A nanobody against a bacterial phosphoribosyltransferase family protein

Our target was a phosphoribosyltransferase family protein from Alphaproteobacteria, possibly a single domain of it. The site was a patch of loops and neighboring helices, and the binder was a 122-residue nanobody.

Target sequence: ALESLYAIPCKTLHAAPLLADWIRAEVEAPLIIGPDVESEQWVAAVAARVGAPHVVLSKQRLGDREVRIGLPDLAAHRGRRTVLIDDIASSGRTLVAAAEALGLQGFAPPVCVVVHAVFGDDALARLQAVAQQIVSTDSIPHPTNAIWLAPLIAGRRP

Starting nanobody: QVQLQESGGGLVQAGGSLRLSCAKSGRTFSNYTMGWFRQAPGKEREFVAAIWWKGGYANYADSVKGRFTILRDKGMNTAYLQMNSLEPEDTAVYYCAANPNGYFAEEFFTFWGQGTQVTVSS

A model of the two together, with the target as the first chain:
């Protein structure tokens, strides 16, 4: 029983409260969306702390540049502000594909919240075309930083 | 408030092209989506295309994808619908519409133009 409670990686759960607190403060009536099934436990932890519903998307890579997003019927959540969360968004392709799929179902451009700001210049620009706002933790210095991890960073930026 | 003025409708032969314009004036919102809807006689109004003003992301109905292009000119505060390879089934009144909150679903579009007739003859 106690061993099963520790099966979830502790570092993933430690990130969830910080993202959740920011989302709760900054996004009205959110729907929390994870990019894949593998992230569902982490996504659910964020959503539970926010007090919001969550879903995860499915995806299948069909080649180096092809991603297919499986989007469930989100009719029960119409009118909510979608929030895409992810640990890393290096190329941005998954987040862009998810944002486009949400737009096809009629949702407004989402807020994207990532833990590590590992964007290339092209990835950030692509996301900006489909996302209302893009924020990250300060685990990596970046203009999108808005969620502060503990005092790991000595000397505060202005 | 927001005012939308369509122009560019008219009569065109099948296979031809037409470009609709929609000038927006009045109150400015940070998160507009502007779009085009159409209604043929005896049918329900249907979505054609829409563009998120800030980021430029655009959606299209399947029936027009590849033939129609929605464009925005932020400086002129004007949306355009370039319609190519027109078919008689494209005959309809075309309405410009705007959604101040960025949604793409029709029920969130609250500002509407008066419509412009497009007629495609065979």
């Amino acid at each position: 029983a106690l061993e099963s409670l520790y099966a979830i990686p502790c570092k993933t759960l430690h990130a969830a409260p910080l993202l959740a607190d920011w989302i709760r403060a900054e996004v009205e009536a959110p729907l929390i969306i994870g990019p894949d099934v593998e992230s569902e436990q982490w996504v659910a932890a964020v959503a539970a702390r926010v007090g919001a519903p969550h879903v995860v998307l499915s995806k299948q890579r069909l080649g180096d540049r092809e991603v297919r997003i499986g989007l469930p019927d989100l009719a029960a959540h119409r009118g909510r502000r979608t929030v895409l969360i992810d640990d890393i968004a290096s190329s941005g392709r998954t987040l862009v594909a998810a944002a486009e799929a949400l737009g096809l179902q009629g949702f407004a451009p989402p807020v994207c919240v990532v833990v590590h700001a590992v964007f290339g210049d092209d990835a950030l620009a692509r996301l900006q075309a489909v996302a209302q706002q893009i924020v990250s933790t300060d685990s990596i210095p970046h203009p999108t930083n808005a969620i502060w991890l503990a005092p790991l960073i000595a000397g505060r930026r202005p | 408030q927001v005012q939308l003025q369509e122009s560019g409708g008219g009569l065109v032969q099948a296979g031809g092209s037409l470009r609709l314009s929609c000038a927006k004036s009045g109150r400015t919102f940070s998160n507009y989506t502007m779009g085009w809807f159409r209604q043929a006689p005896g049918k329900e109004r249907e979505f054609v295309a829409a563009i998120w003003w800030k980021g430029g992301y655009a959606n299209y109905a399947d029936s027009v994808k590849g033939r129609f292009t929605i464009l925005r000119d932020k400086g002129m505060n004007t949306a355009y619908l370039q319609m190519n390879s027109l078919e008689p089934e494209d005959t309809a009144v075309y309405y410009c519409a705007a959604n101040p909150n960025g949604y793409f679903a029709e029920e969130f579009f609250t500002f509407w133009g008066q419509g412009t007739q497009v007629t495609v003859s065979s």

Numbering ran sequentially along each chain, without antibody conventions. At the start, the binder's CDR2 lay against the target around Glu100, Gly103, Pro109 and Ala129 to Gln132. Its CDR3 met the target from Arg78 to Arg81 and from Gly106 to Ala108.

All structures and binding effects here were computed, and none was measured. Each candidate carried replacements in the binder and was compared with the parent, the best design up to then.

1. With tyrosine 103 to leucine, phenylalanine 104 to isoleucine and phenylalanine 108 to tyrosine, the binder's hold was predicted to loosen. In the parent, Tyr103 had hydrogen-bonded to the target's Gly79 backbone and rested against Phe107 and Ala108. The binder's Phe104 had covered target Gly106, and its Phe108 target Gly79. This candidate could not be placed reliably. Losing flat rings over exposed backbone may have mattered, but no single replacement could be blamed.

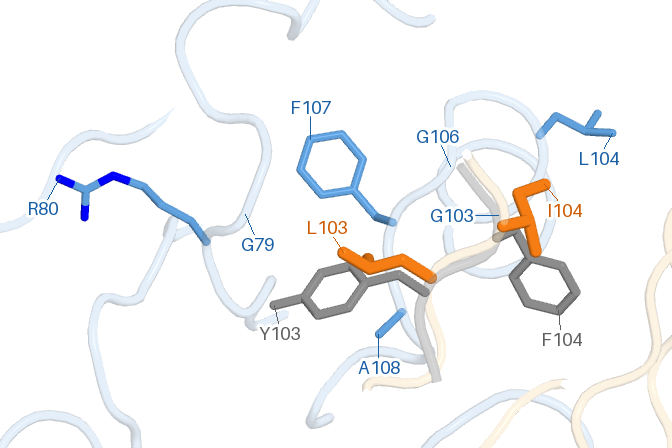
Tyrosine 103 to leucine and phenylalanine 104 to isoleucine, overlaid on the parent's pose, with old side chains gray, new ones orange and target residues, including Gly79 and Gly106 to Ala108, blue. The close-ups each come from a single predicted structure, whose polar contacts are dashed; the text follows the consensus of the predictions, so the two can differ.

2. We assessed tryptophan 52 to tyrosine with tyrosine 103 to methionine, and the candidate underperformed the parent in predicted binding. The binder's Trp52 had spanned target Pro109 and Ala129 to Gln132. A smaller ring there, plus a flexible chain at 103, plausibly weakened both CDRs, although the new arrangement was too uncertain to read.

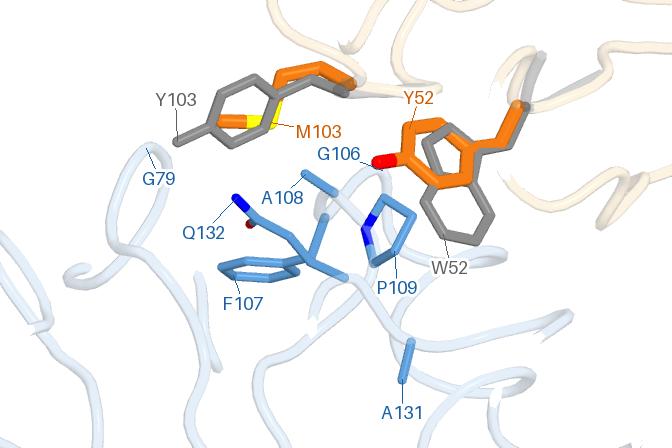
Tyrosine 103 to methionine and tryptophan 52 to tyrosine, near target Gly79, Phe107, Pro109 and Gln132.

3. On its own, tryptophan 52 to phenylalanine reduced predicted affinity. No dependable binding geometry emerged. In this parent, the larger ring may have been needed to cover the target from Pro109 across to Gln132.

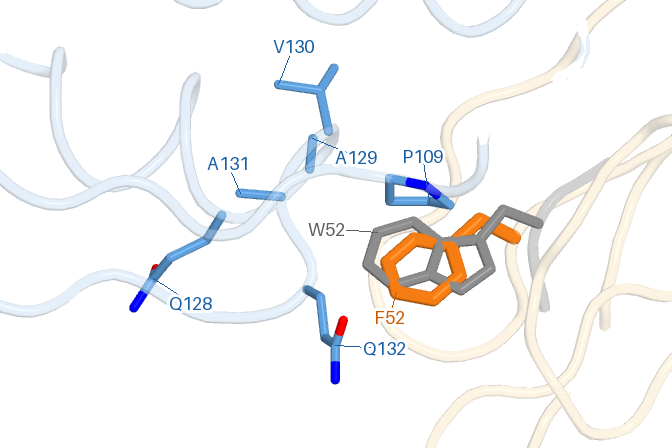
Tryptophan 52 to phenylalanine, beside target Pro109 and Gln128 to Gln132.

4. Under tryptophan 52 to phenylalanine together with tyrosine 57 to tryptophan, predicted affinity went up. The binder's Phe52 kept the old contacts except target Gln132. Its Trp57 gave up tyrosine's hydrogen bond to the target's Glu100 backbone, but reached beyond Glu100 and Gly103 to Leu104 and Val130, and formed a backbone hydrogen bond with Ala129. The binder's Phe104 also gained target Pro109, while its Asn59 lost a hydrogen bond to target Gly103. Only Trp57 separated this candidate from the previous one, so it earned the credit, probably by burying more nonpolar surface. Both replacements were carried forward.

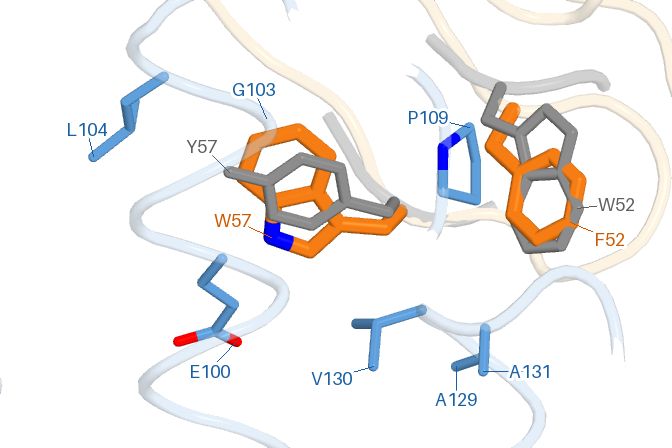
Tryptophan 52 to phenylalanine and tyrosine 57 to tryptophan, among target Glu100, Leu104, Pro109, Ala129 and Val130.

5. Glutamate 107 to aspartate was a predicted gain for binding. Both acids formed a salt bridge with the target's Arg78, so the contacts did not explain the difference. Perhaps the shorter chain lost less freedom on pairing. This candidate became the parent.

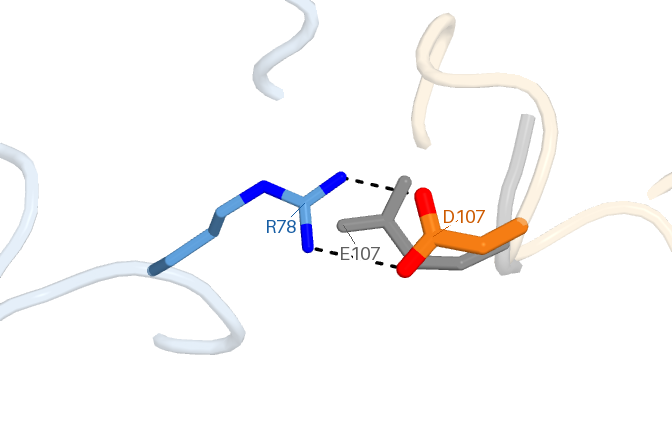
Glutamate 107 to aspartate, with target Arg78.

6. With tryptophan 57 to serine, asparagine 59 to isoleucine and phenylalanine 108 to leucine, the modelled hold loosened greatly, leaving the binder's position unresolved. Its Asn59 had only grazed the target, and its Phe108 had lain on Gly79. The likeliest culprit was serine, far too small to replace tryptophan against target Leu104 and Val130, though it was not tested alone.

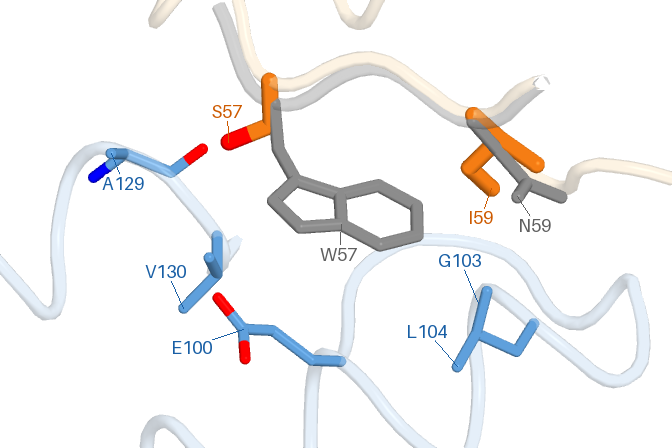
Tryptophan 57 to serine and asparagine 59 to isoleucine, overlaid on the parent's pose near target Glu100, Leu104 and Val130.

7. A candidate combining phenylalanine 52 to methionine, tyrosine 103 to serine and phenylalanine 104 to leucine fell far below the parent in predicted binding. The original rings had surrounded the target's Gly106 to Pro109 loop, and the binder's Tyr103 had hydrogen-bonded to the backbone of target Gly79 and Arg80. No trustworthy complex formed. Serine kept a hydroxyl, but presumably lacked tyrosine's reach and breadth.

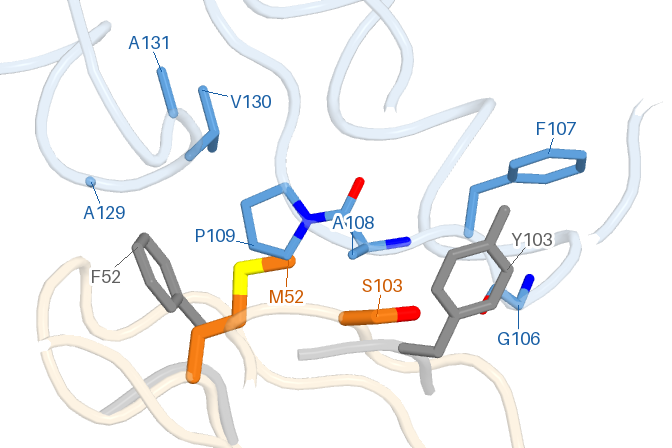
Tyrosine 103 to serine and phenylalanine 52 to methionine, overlaid on the parent's pose beside target Gly106 to Pro109 and Ala129 to Ala131.

8. Together, asparagine 31 to tyrosine, glycine 56 to valine and phenylalanine 108 to glutamine sharply reduced predicted affinity, with no clear placement. The binder's Asn31 had leaned on target Gln132, its Gly56 had brushed Ala129, and its Phe108 had covered Gly79. Crowding, a strained CDR2 turn or the lost ring could each have contributed.

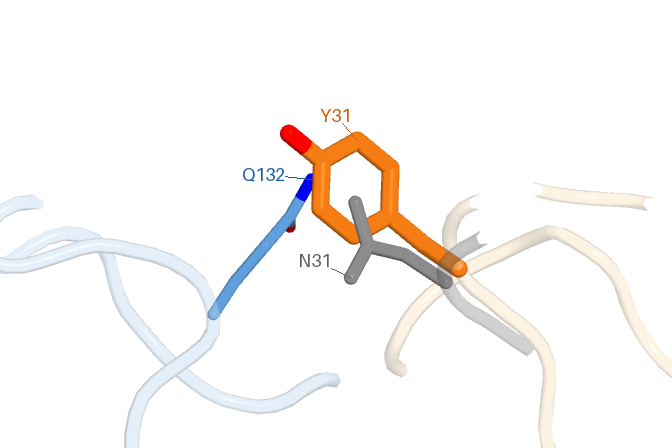
Asparagine 31 to tyrosine, overlaid on the parent's pose beside target Gln132.

9. Under glycine 102 to aspartate alone, predicted affinity went down steeply, and the docking became uncertain. This CDR3 glycine had only skimmed the target's Ala108 and Pro109, which shows that a residue with little contact can still matter. There may have been no room for a side chain, especially a charged one, or the loop may have needed glycine's backbone freedom.

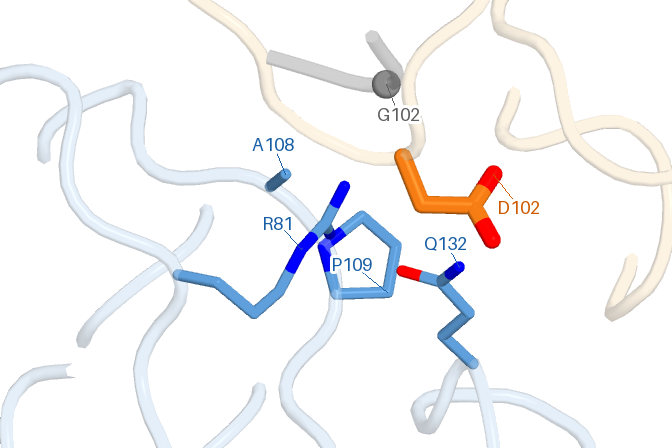
Glycine 102 to aspartate, overlaid on the parent's pose near target Arg81, Ala108 and Pro109.

10. The combination of asparagine 31 to glycine, glycine 102 to leucine and tyrosine 103 to glutamine was a large predicted loss for binding, without a credible pose. It removed the side chain facing target Gln132 and the ring lying across Gly79 and Phe107. The result fitted a need for glycine at binder position 102, but could not isolate it.

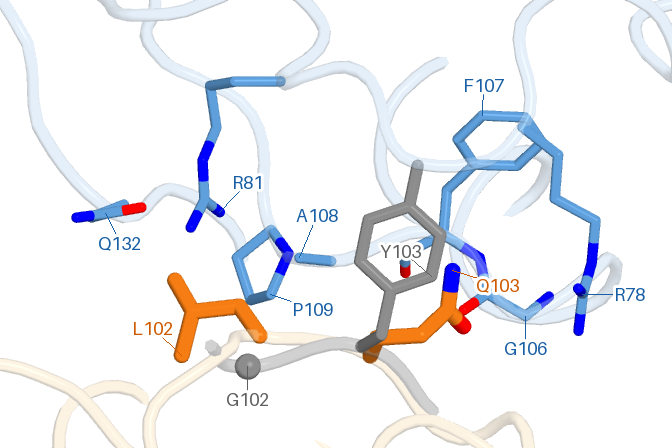
Tyrosine 103 to glutamine and glycine 102 to leucine, overlaid on the parent's pose near target Arg81 and Gly106 to Pro109.

11. With asparagine 31 to threonine, tyrosine 32 to phenylalanine and asparagine 59 to threonine, the hold was predicted to tighten. The binder's Thr31 still met target Gln132, its Phe32 made no steady contact, as before, and its Thr59 merely brushed target Leu104. The new contacts arose elsewhere, with binder Tyr103 against target Arg80 and binder Phe104 against target Gly103. These peripheral replacements may have helped CDR3 settle, though their shares were unknown. All three were carried forward.

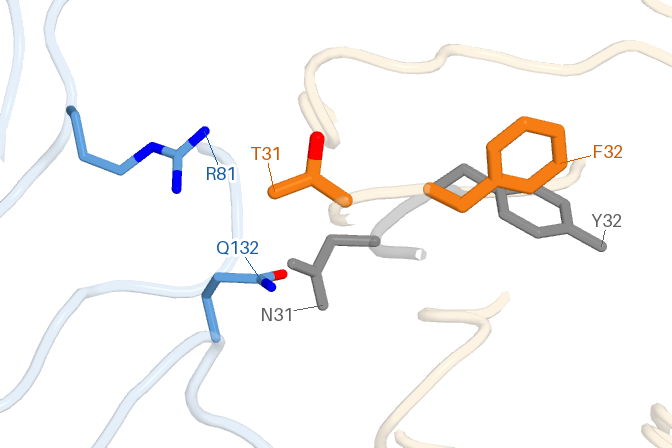
Asparagine 31 to threonine and tyrosine 32 to phenylalanine, with target Arg81 and Gln132.

12. We assessed tyrosine 103 to threonine, phenylalanine 104 to lysine and aspartate 107 to glutamate, and the candidate badly underperformed the parent in predicted binding. Its orientation was unreliable. Glutamate had earlier managed the salt bridge to target Arg78, so suspicion fell mainly on the missing rings and on a charge placed where phenylalanine had met target Gly106 and Pro109.

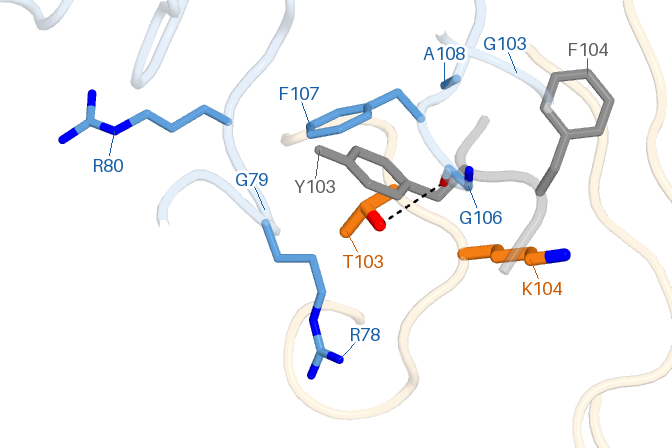
Tyrosine 103 to threonine and phenylalanine 104 to lysine, near target Gly79, Arg80, Gly103 and Gly106.

13. Pairing tryptophan 57 to valine with phenylalanine 104 to leucine greatly reduced predicted affinity and left no convincing complex. Both original rings had touched the target's helix at Gly103. Their successors were still hydrophobic, which suggested that size and shape also mattered at one or both positions.

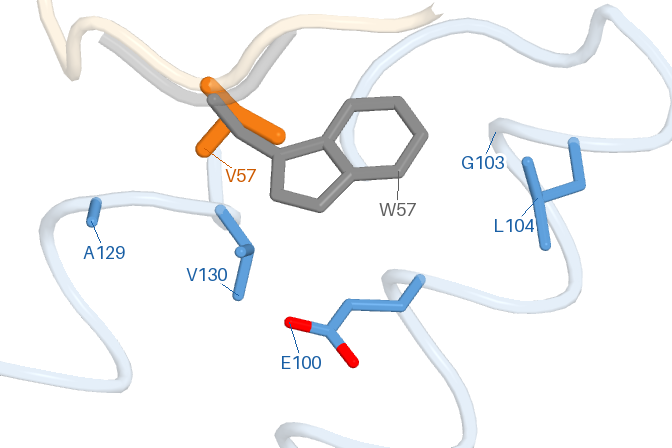
Tryptophan 57 to valine, overlaid on the parent's pose among target Glu100, Gly103, Leu104 and Val130.

14. Under phenylalanine 104 to methionine, predicted affinity dropped sharply. Methionine kept the backbone hydrogen bond and contact with target Gly106, but lost target Gly103 and Pro109. Next door, the binder's Tyr103 lost both its hydrogen bond to target Arg80 and its packing there. The rigid ring apparently bridged the target's helix and loop while steadying its own neighbor.

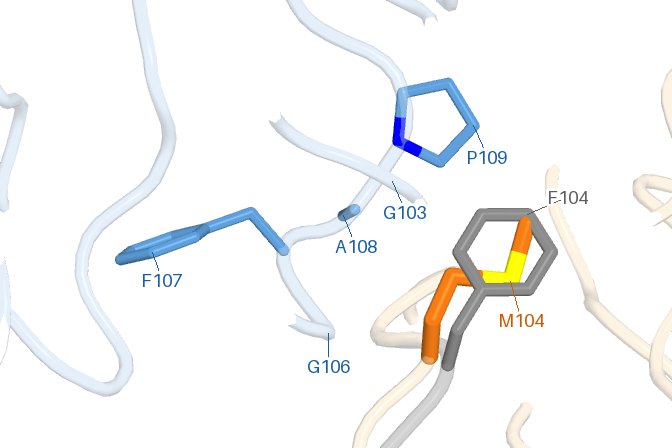
Phenylalanine 104 to methionine, beside target Gly103, Gly106 and Pro109.

15. Phenylalanine 104 to aspartate was a large predicted loss for binding, and the binder found no well-defined position. A short, charged side chain probably could not cover target Gly103, Gly106 and Pro109, and would have been costly to strip of water there.

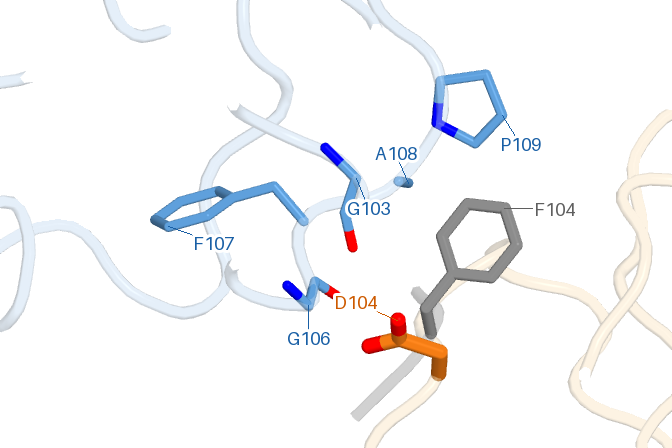
Phenylalanine 104 to aspartate, overlaid on the parent's pose near target Gly103, Gly106 and Pro109.

The best design was candidate 11, with Thr31, Phe32, Phe52, Trp57, Thr59 and Asp107. Its predicted binding was far better than the starting nanobody's, and its interface was modelled with confidence.

Final nanobody: QVQLQESGGGLVQAGGSLRLSCAKSGRTFSTFTMGWFRQAPGKEREFVAAIFWKGGWATYADSVKGRFTILRDKGMNTAYLQMNSLEPEDTAVYYCAANPNGYFAEDFFTFWGQGTQVTVSS

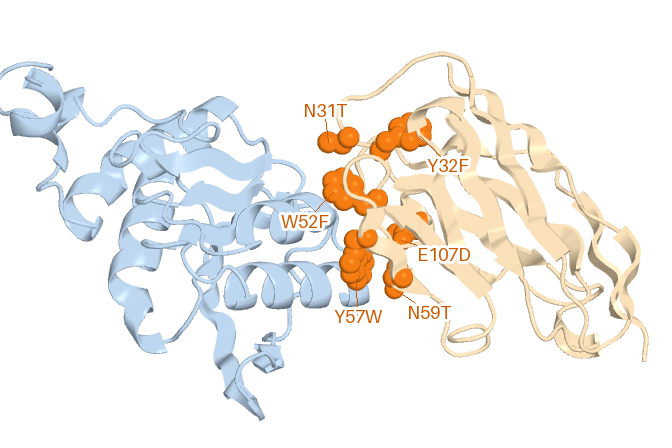
The whole final complex, with the target pale blue, the binder pale orange and side chains that differ from the start as orange spheres.

So what did this target want? The predictions favored aromatic rings over its small residues and exposed backbone. In CDR2, that meant tryptophan at 57 against target Leu104 and Val130, and a ring at 52 against target Pro109, where phenylalanine did well only alongside Trp57. In CDR3, it meant phenylalanine at 104, spanning target Gly103, Gly106 and Pro109. The binder's Tyr103 and Phe108, both near target Gly79, also looked worth keeping, although neither was replaced alone.

Around those rings, the predictions favored aspartate over glutamate at binder position 107, facing target Arg78, and glycine at binder position 102. The modelled interface also retained backbone hydrogen bonds from binder residues 104 and 105 to target Gly106. They argued against trading the central rings for smaller, flexible or charged side chains, while leaving room for modest replacements at the rim.